# Mutating a nanobody against a salmonid pyrin domain-containing protein

The target, a pyrin domain-containing protein from Salmoninae: MIIVVFHCLDVSRSYNAWIGILRRLLATLEELVTDELKMFQWFLNQNVLEGFSSIPSSRLENADRQDTVDKMVETYGPEGAVKISLEILRKMDQNNLAENLIICP

The starting nanobody, numbered sequentially along its chain: QVQLQESGGGLEQAGDSLRLSCAASGLTDSNLFAGWFRQAPGKEREFVAYINIILGKTYYTNSVKGRFTISRDNAKNTVYLQMNSLKPEDTAVYYCARGGGGGDLRTVEGYDYWGQGTQVTVSS

The two are predicted to dock like this:
């Protein structure tokens, strides 16, 4: 999983590849209804994701979907933002969204 | 090889408007965010605004909210800072910056590339 996502990112680590990844991250969060987005943000605030620091509640206060993408990229970098999103989506039992996020175009 | 060139600075009166431009070339994976910072004489470089170049969301320091607008023209690889309702307190050298994430974008340390700065002076 992580190796496949990382490989796609390595092969396409150009500026244009990052545009595609950020757009896919946003599109993925746009599939979440409001309560699901709050749960996603709750996981970002929790210190339960191995290898990732939490994002403080103050940085996610009133965050919309774009804010959430920006905070993940700011905190973890673009590769980290994808990795943590996959972990959270799996914990939320959103496996279809997780699969769609890792498929190379 | 990333190069950033600010332009548009000058002398203005309080209440006037000014638009700064930051043209970029040589962009790489560090082109996800653009920021504007400013440095008044004898002070540290302070955060003004940043934008996600790709997704477009903007963020501002409190003292400029409602007066300044950061924007981008991705076809020209250019980021702008529209400064309305200028105050003498806005007098500073304004710097543009680019970064790829993985650091706090409200701090100097969050950015990898910097322009040379353009002077903005606001008289009473």
């Amino acid at each position: 999983m992580i190796i496949v996502v990382f490989h796609c990112l390595d092969v396409s680590r150009s500026y244009n590849a990052w545009i595609g990844i950020l757009r896919r991250l946003l599109a993925t969060l746009e599939e979440l209804v409001t309560d699901e987005l709050k749960m996603f943000q709750w996981f970002l605030n929790q210190n339960v994701l191995e290898g990732f620091s939490s994002i403080p509640s103050s940085r996610l206060e009133n965050a919309d979907r774009q804010d959430t993408v920006d905070k993940m990229v700011e905190t973890y970098g673009p590769e980290g933002a994808v990795k943590i999103s996959l972990e959270i989506l799996r914990k939320m039992d959103q496996n279809n969204l997780a699969e769609n996020l890792i498929i190379c175009p | 090889q990333v190069q950033l060139q600010e332009s548009g600075g000058g002398l203005e009166q309080a209440g006037d408007s000014l638009r700064l431009s930051c043209a970029a070339s040589g962009l790489t994976d560090s082109n996800l965010f653009a920021g504007w910072f400013r440095q008044a004489p004898g002070k540290e470089r302070e955060f003004v605004a940043y934008i996600n170049i790709i997704l477009g969301k903007t963020y501002y320091t409190n003292s400029v909210k409602g007066r300044f607008t950061i924007s981008r023209d991705n076809a020209k690889n250019t980021v702008y800072l529209q400064m309305n309702s200028l105050k003498p307190e806005d007098t500073a050298v304004y710097y543009c910056a680019r970064g790829g994430g993985g650091g706090d974008l409200r701090t100097v340390e969050g950015y990898d590339y910097w322009g040379q700065g353009t002077q903005v002076t606001v008289s009473s």

All structures and binding outcomes here come from computation, not measurement.

## T28I+F33Y+Y59D

Problem: In the binder's CDR1, Thr28 grazes target Tyr15, and Phe33 rests on target Asp70 and Val73. CDR2's Tyr59 hydrogen-bonds to target Asp67 and Asp70. Is T28I+F33Y+Y59D likely to strengthen binding?

Solution: No, it probably weakens it, and the mutant cannot be placed reliably. Asp59 may be repelled by the two aspartates that tyrosine bonded to.

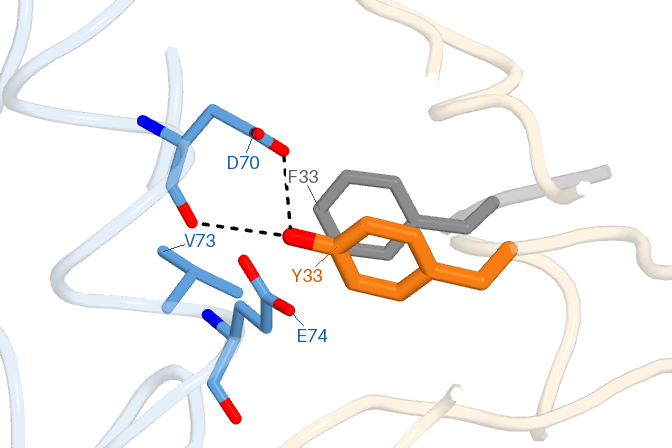
F33Y near target Asp70, Val73 and Glu74, with the old side chain gray, the new one orange and target residues blue. In every panel, a dashed line is a polar contact in that particular model; the text follows the consensus of the predictions, so the two can differ.

## N31Y+L55S+L105Y

Problem: Binder Asn31 touches target Tyr15, Leu55 lies against target Leu22, Arg23, Leu26 and Val69, and CDR3's Leu105 holds target Glu74. How's predicted binding affected by N31Y+L55S+L105Y?

Solution: Very negatively, with no dependable pose. Small, polar serine may leave a mostly hydrophobic patch uncovered, though either tyrosine could contribute.

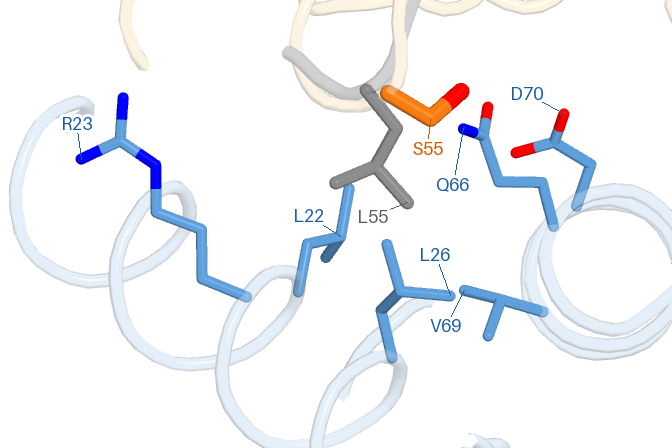
L55S overlaid on the parent's pose, near target Leu22, Leu26 and Val69.

## G99V+D104S+R106S

Problem: In CDR3, Gly99 has no steady contact, while Asp104 and Arg106 sit near like charges, target Glu74 and Arg59 respectively. How is binding expected to shift, if at all, with G99V+D104S+R106S?

Solution: It shifts sharply downward, and the pose becomes uncertain. Removing repulsions should help, so the contacts don't explain this; perhaps the loop changes shape.

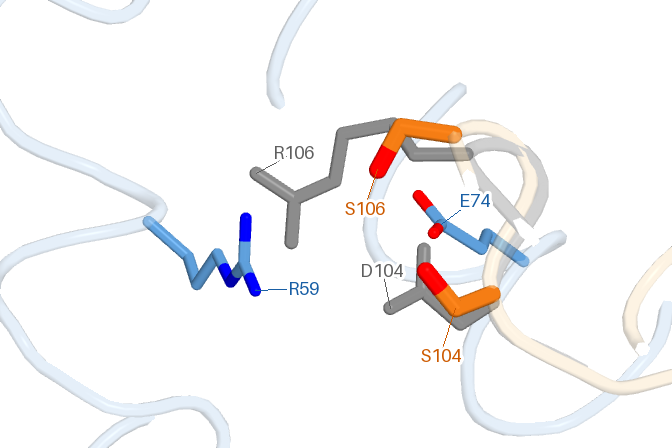
D104S and R106S with target Arg59 and Glu74.

## N31G+L32I+G100R

Problem: Binder Asn31 touches target Tyr15, Leu32 meets target Trp18, Leu22 and Pro78, and Gly100 skims target Val73 and Pro78. Predict the outcome of N31G+L32I+G100R on complex formation.

Solution: Complex formation is predicted to be strongly favoured, and this mutant becomes the parent. Ile32 adds target Val73 to its contacts, and Arg100 leans on target Trp18 despite nearing target Arg13. Gly31 only brushes that tryptophan, but binder Asp29 now hydrogen-bonds to it. Fuller coverage of this hydrophobic patch may explain the gain, which no single mutation can claim.

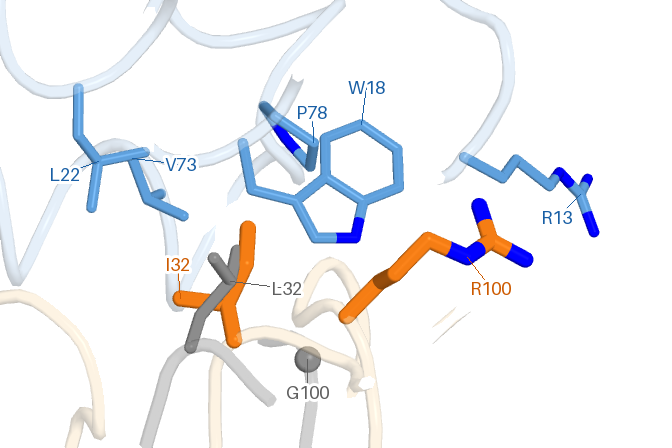
L32I and G100R with target Arg13, Trp18, Leu22, Val73 and Pro78.

## F33T+L55E+G102D

Problem: Binder Phe33 covers target Val73 and Glu74, Leu55 meets target Leu22, Val69 and Asp70, and Gly102 bonds backbone to backbone with target Glu74. What's the likely effect of F33T+L55E+G102D?

Solution: Likely a large loss in binding, with no convincing pose. Two new carboxylates face an already acidic helix, and threonine probably covers less than phenylalanine.

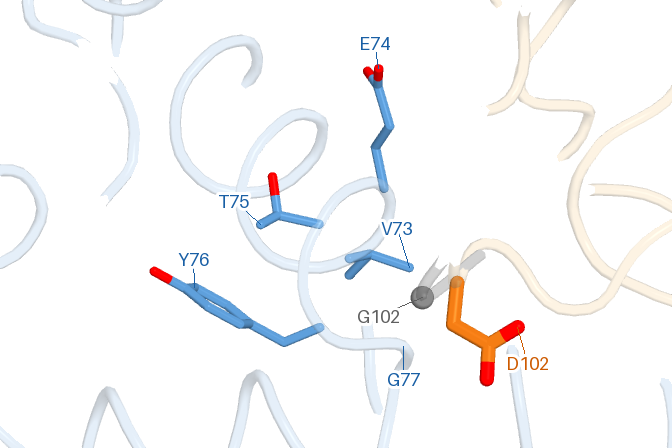
G102D overlaid on the parent's pose, near target Val73, Glu74 and Gly77.

## T28N

Problem: Binder Thr28 shares a backbone hydrogen bond with target Ser14. Is T28N likely to strengthen binding?

Solution: No, probably neutral, so the parent stays. Asn28 touches target Ser14 and moves its backbone bond to target Tyr15. Elsewhere, binder Arg100 gains a salt bridge and Tyr59 loses hydrogen bonds, changes that may cancel.

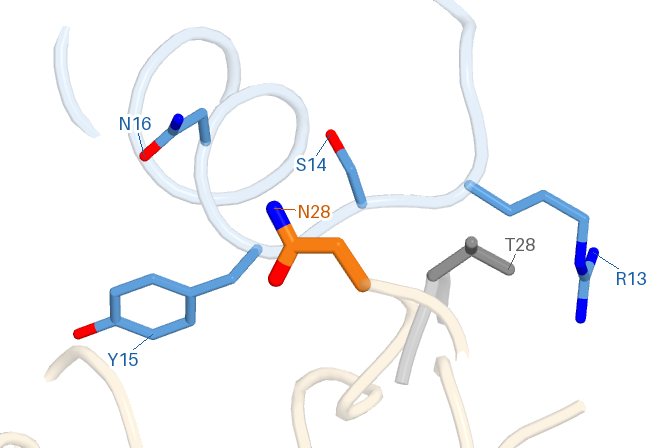
T28N beside target Ser14 and Tyr15.

## D29M+F33Y+I54P

Problem: Binder Asp29 contacts target Arg13 and Trp18, Phe33 covers target Val73 and Glu74, and Ile54 spans target Tyr15, Trp18, Ile19 and Leu22. How's predicted binding affected by D29M+F33Y+I54P?

Solution: Negatively. Tyr33 adds hydrogen bonds to target Asp70 and Glu74, but Met29 loses the bond to target Trp18, and Pro54 reaches neither aromatic ring. Those losses plausibly outweigh the new bonds.

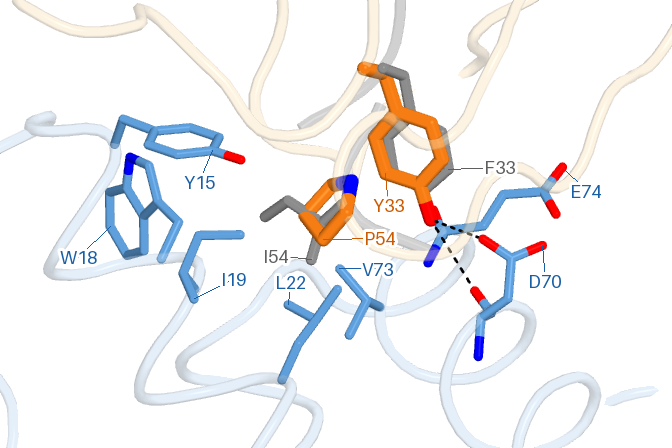
F33Y and I54P with target Tyr15, Trp18, Ile19, Leu22, Asp70 and Glu74.

## I32V+L55Y+G101D

Problem: Binder Ile32 touches target Trp18, Leu22, Val73 and Pro78; Leu55 meets target Leu22, Val69 and Asp70; Gly101 skims target Val73, Glu74 and Gly77. Which way is binding expected to shift with I32V+L55Y+G101D?

Solution: Steeply downward. Asp101 forms a salt bridge with target Arg13, and Tyr55 hydrogen-bonds to target Gln66 and Asp70. However, Tyr55 leaves target Leu22 and Val69, and the shorter Val32 misses target Val73 and Pro78. Polar gains seem poor payment for lost hydrophobic fit.

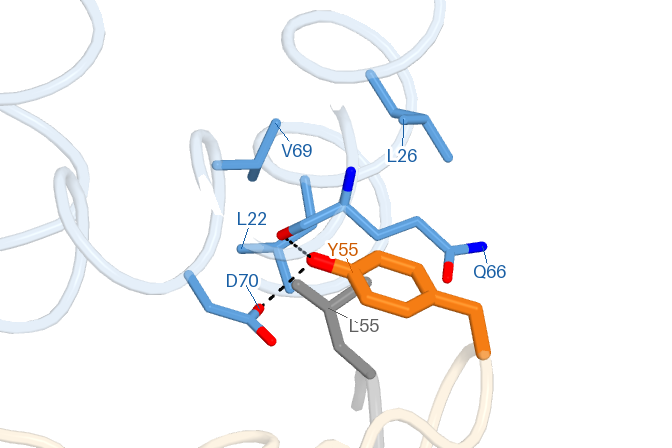
L55Y among target Leu22, Leu26, Gln66, Val69 and Asp70.

## I32L+N52Y+L55A

Problem: Binder Ile32 and Leu55 both touch target Leu22, while Asn52 hydrogen-bonds to target Asp70. Predict the outcome of I32L+N52Y+L55A on complex formation.

Solution: Complex formation is predicted to be strongly disfavoured, and no reliable pose emerges. Leu32 was tolerated in the starting design, so suspicion falls more on bulky Tyr52 and undersized Ala55.

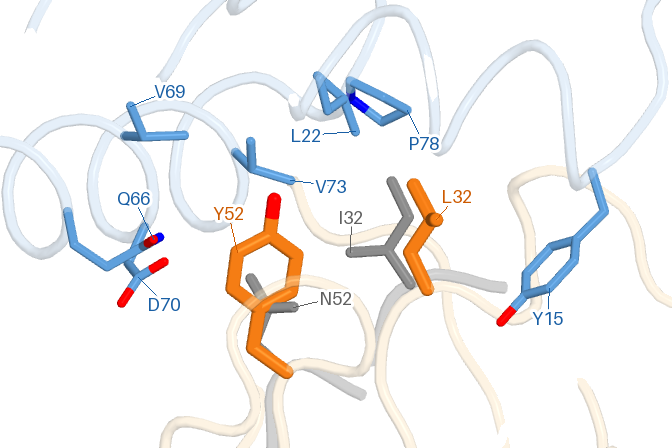
I32L and N52Y with target Leu22, Asp70, Val73 and Pro78.

## N52D+I54F+L105E

Problem: Binder Asn52 bonds to target Asp70, Ile54 fits between target Tyr15, Trp18, Ile19 and Leu22, and Leu105 lies on target Glu74. What's the likely effect of N52D+I54F+L105E?

Solution: Likely a heavy loss in binding, with the placement unresolved. Asp52 and Glu105 would each face a target acid, and Phe54 may overfill its site.

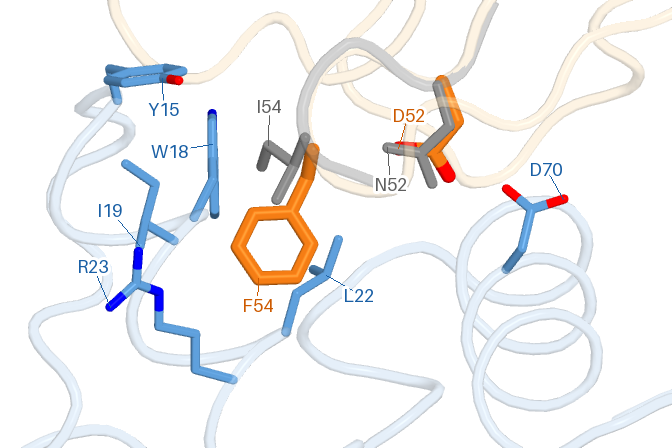
I54F and N52D overlaid on the parent's pose, near target Tyr15, Trp18, Leu22 and Asp70.

## N52H+K57T+G101I

Problem: Binder Asn52 bonds to target Asp70, Lys57 forms a salt bridge with target Asp67, and Gly101 lies lightly against target Val73, Glu74 and Gly77. Is N52H+K57T+G101I likely to strengthen binding?

Solution: No, it probably weakens it greatly, leaving no trustworthy pose. Threonine cannot keep the salt bridge, but crowding by His52 or Ile101 could be the real trouble.

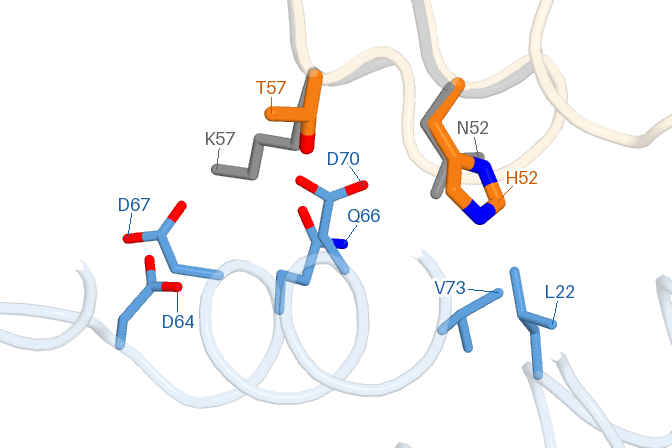
K57T and N52H overlaid on the parent's pose, near target Gln66, Asp67 and Asp70.

## K57R+R100I+G103H

Problem: Binder Lys57 pairs with target Asp67, Arg100 leans on target Trp18 near target Arg13, and Gly103 grazes target Glu74. How's predicted binding affected by K57R+R100I+G103H?

Solution: Positively, making this the new parent. Arg57 bridges both target Asp64 and Asp67. Ile100 contacts target Arg13, Trp18 and Pro78 without charge repulsion, while His103 adds little contact. Better charge matching at 57 and 100 is a plausible cause.

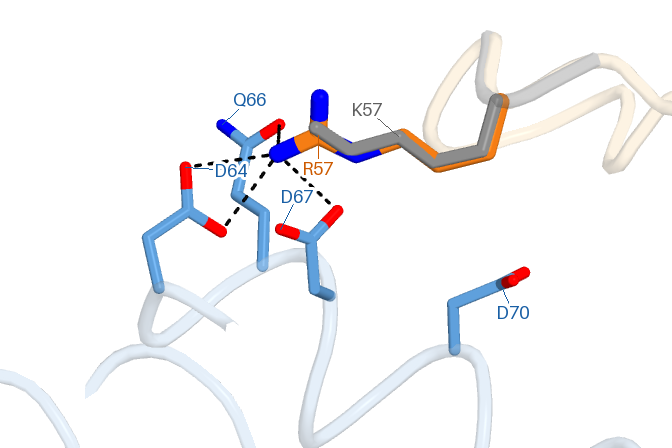
K57R with target Asp64, Gln66, Asp67 and Asp70.

## D104P

Problem: Binder Asp104 now has no steady partner on the target. How is binding expected to shift, if at all, with D104P?

Solution: It shifts upward, and the mutation is carried forward. Pro104 only brushes target Glu74, but binder Gly102 and His103 gain backbone hydrogen bonds to target Val73 and Glu74 respectively. Proline's rigid ring may set the loop in a suitable shape. Charge removal may help too, though it didn't suffice in the mutant carrying D104S.

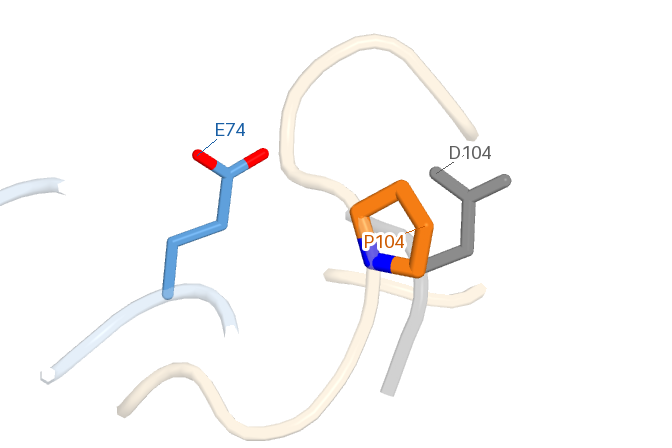
D104P beside target Glu74.

## Y50Q+R57W+I100L

Problem: Binder Tyr50 skims target Lys71 and Glu74, Arg57 bridges target Asp64 and Asp67, and Ile100 rests on target Trp18 and Pro78. Predict the outcome of Y50Q+R57W+I100L on complex formation.

Solution: Complex formation is predicted to be heavily disfavoured, with no credible pose. Bulky, uncharged tryptophan may suit the acidic site poorly, though the other mutations could share the blame.

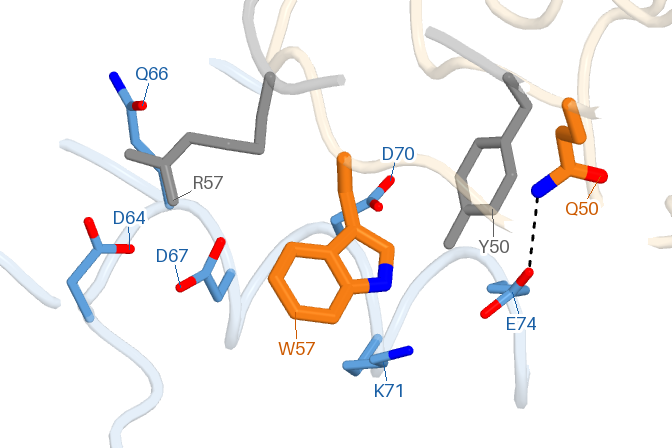
R57W and Y50Q with target Asp64, Asp67, Lys71 and Glu74.

## L55I+Y59E+R106L

Problem: Binder Leu55 contacts target Leu22, Gln66 and Val69, Tyr59 hydrogen-bonds to target Asp67 and Asp70, and Arg106 grazes target Glu74. What's the likely effect of L55I+Y59E+R106L?

Solution: Likely a large loss in binding. Ile55 loses target Gln66 and Val69, and Leu106 makes no steady contact. Glu59 trades tyrosine's bonds for salt bridges with target Arg59 and Lys71, but nears target Glu74. Two CDR3 backbone bonds also vanish, suggesting that the new charge pairs come at the expense of overall fit.

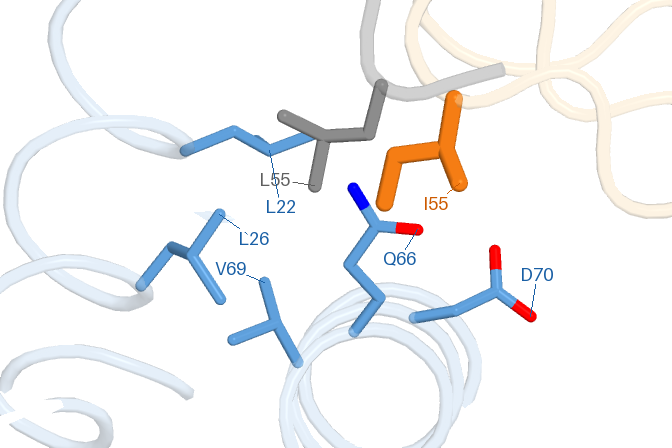
L55I among target Leu22, Gln66, Val69 and Asp70.

## T28I+R57L+G101V

Problem: Binder Thr28 brushes target Arg13, Ser14 and Tyr15; Arg57 pairs with target Asp64 and Asp67; Gly101 skims target Val73, Glu74 and Gly77. Is T28I+R57L+G101V likely to strengthen binding?

Solution: No, it probably weakens it considerably. Ile28 has no steady partner, and Leu57 touches target Gln66 and Asp70 without polar bonds. Val101 presses on target Gly77, perhaps displacing CDR3: binder Ile100 leaves target Trp18, and Gly102 loses its bond to target Val73.

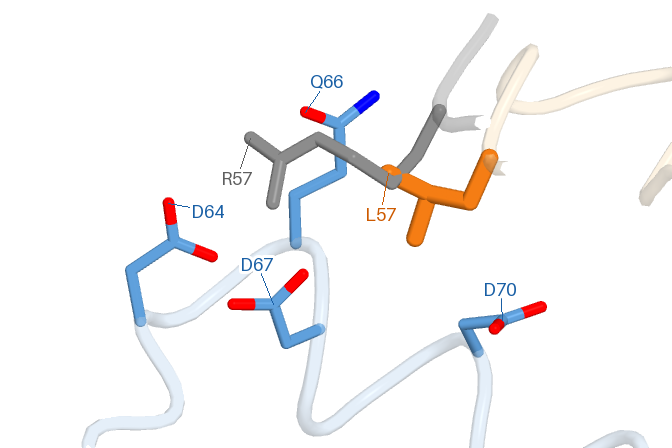
R57L with target Asp64, Gln66, Asp67 and Asp70.

## G31F+R57S+H103R

Problem: Binder Gly31 grazes target Tyr15 and Trp18, Arg57 bridges target Asp64 and Asp67, and His103 bonds backbone to backbone with target Glu74. How's predicted binding affected by G31F+R57S+H103R?

Solution: It isn't, really, and the parent is kept. Phe31 makes little contact, Arg103 preserves the backbone bond, and Ser57 hydrogen-bonds to target Gln66 and Asp70. The salt bridges thus appear replaceable, at least in this combination.

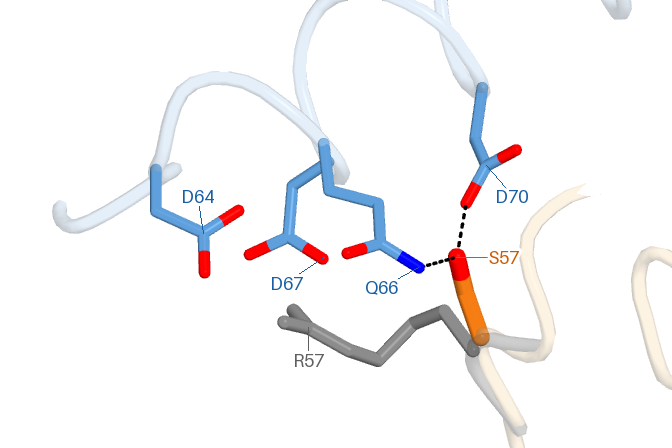
R57S with target Asp64, Gln66, Asp67 and Asp70.

## G56L+G101Y+H103M

Problem: Binder Gly56 brushes target Gln66, Gly101 skims target Val73, Glu74 and Gly77, and His103's backbone bonds to target Glu74. Which way is binding expected to shift with G56L+G101Y+H103M?

Solution: Downward. Leu56 adds little, while Tyr101 settles against target Val73, Gly77 and Pro78. Yet Met103 and binder Gly102 each lose a backbone bond, and binder Ile100 again leaves target Trp18. A side chain at 101 may disturb the loop's fit.

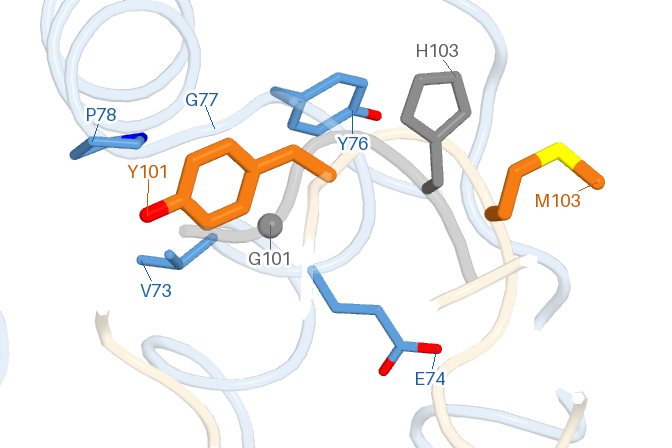
G101Y and H103M with target Val73, Glu74, Gly77 and Pro78.

## L55Y+R57H+Y59W

Problem: In CDR2, Leu55 contacts target Leu22, Gln66 and Val69, Arg57 bridges target Asp64 and Asp67, and Tyr59 bonds to target Asp67 and Asp70. Predict the outcome of L55Y+R57H+Y59W on complex formation.

Solution: Complex formation is predicted to be strongly disfavoured. Tyr55 and His57 both hydrogen-bond to target Asp70, but Tyr55 leaves target Leu22 and Trp59 finds no steady contact. Binder Ile32 and Ile54 also lose hydrophobic contacts, so the new rings may unseat the interface.

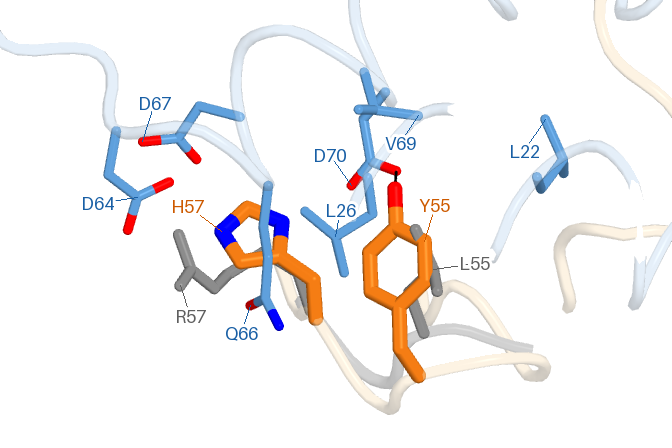
L55Y and R57H with target Leu22, Leu26, Gln66, Asp67 and Asp70.

## What the target wants from a binder

The best design carries N31G+L32I+K57R+G100I+G103H+D104P. Its predicted binding is far better than the starting design's, and its interface is modelled with confidence.

Its sequence: QVQLQESGGGLEQAGDSLRLSCAASGLTDSGIFAGWFRQAPGKEREFVAYINIILGRTYYTNSVKGRFTISRDNAKNTVYLQMNSLKPEDTAVYYCARGIGGHPLRTVEGYDYWGQGTQVTVSS

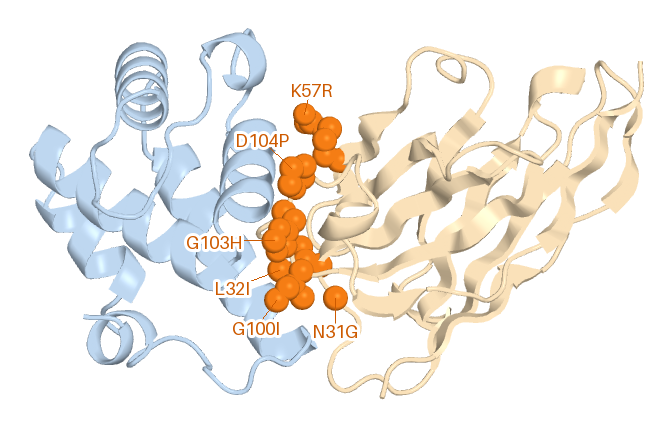
The final complex, with the target pale blue, the binder pale orange and side chains that differ from the start as orange spheres.

The predictions favor aliphatic side chains over the target's hydrophobic patch of Tyr15, Trp18, Ile19, Leu22, Val69, Val73 and Pro78. Binder Ile32, Ile54, Leu55 and Ile100 cover it, with Phe33 alongside and Asp29 bonding to the tryptophan. Shape seems to matter: every mutant replacing Leu55 fares much worse, even with isoleucine, though each carries other mutations.

At target Asp64, Asp67 and Asp70, they favor hydrogen-bond donors: binder Asn52, Tyr59 and Arg57, for which serine may substitute. At target Val73 and Glu74, they favor backbone bonds from binder positions 102, 103 and 105, apparently helped by Pro104, the only improvement isolated to one mutation.

They discourage new acids facing the acidic helix, rings at binder position 52, replacing binder Gly101, and trading hydrophobic fit for extra polar bonds. These cautions are inferred from combined mutations.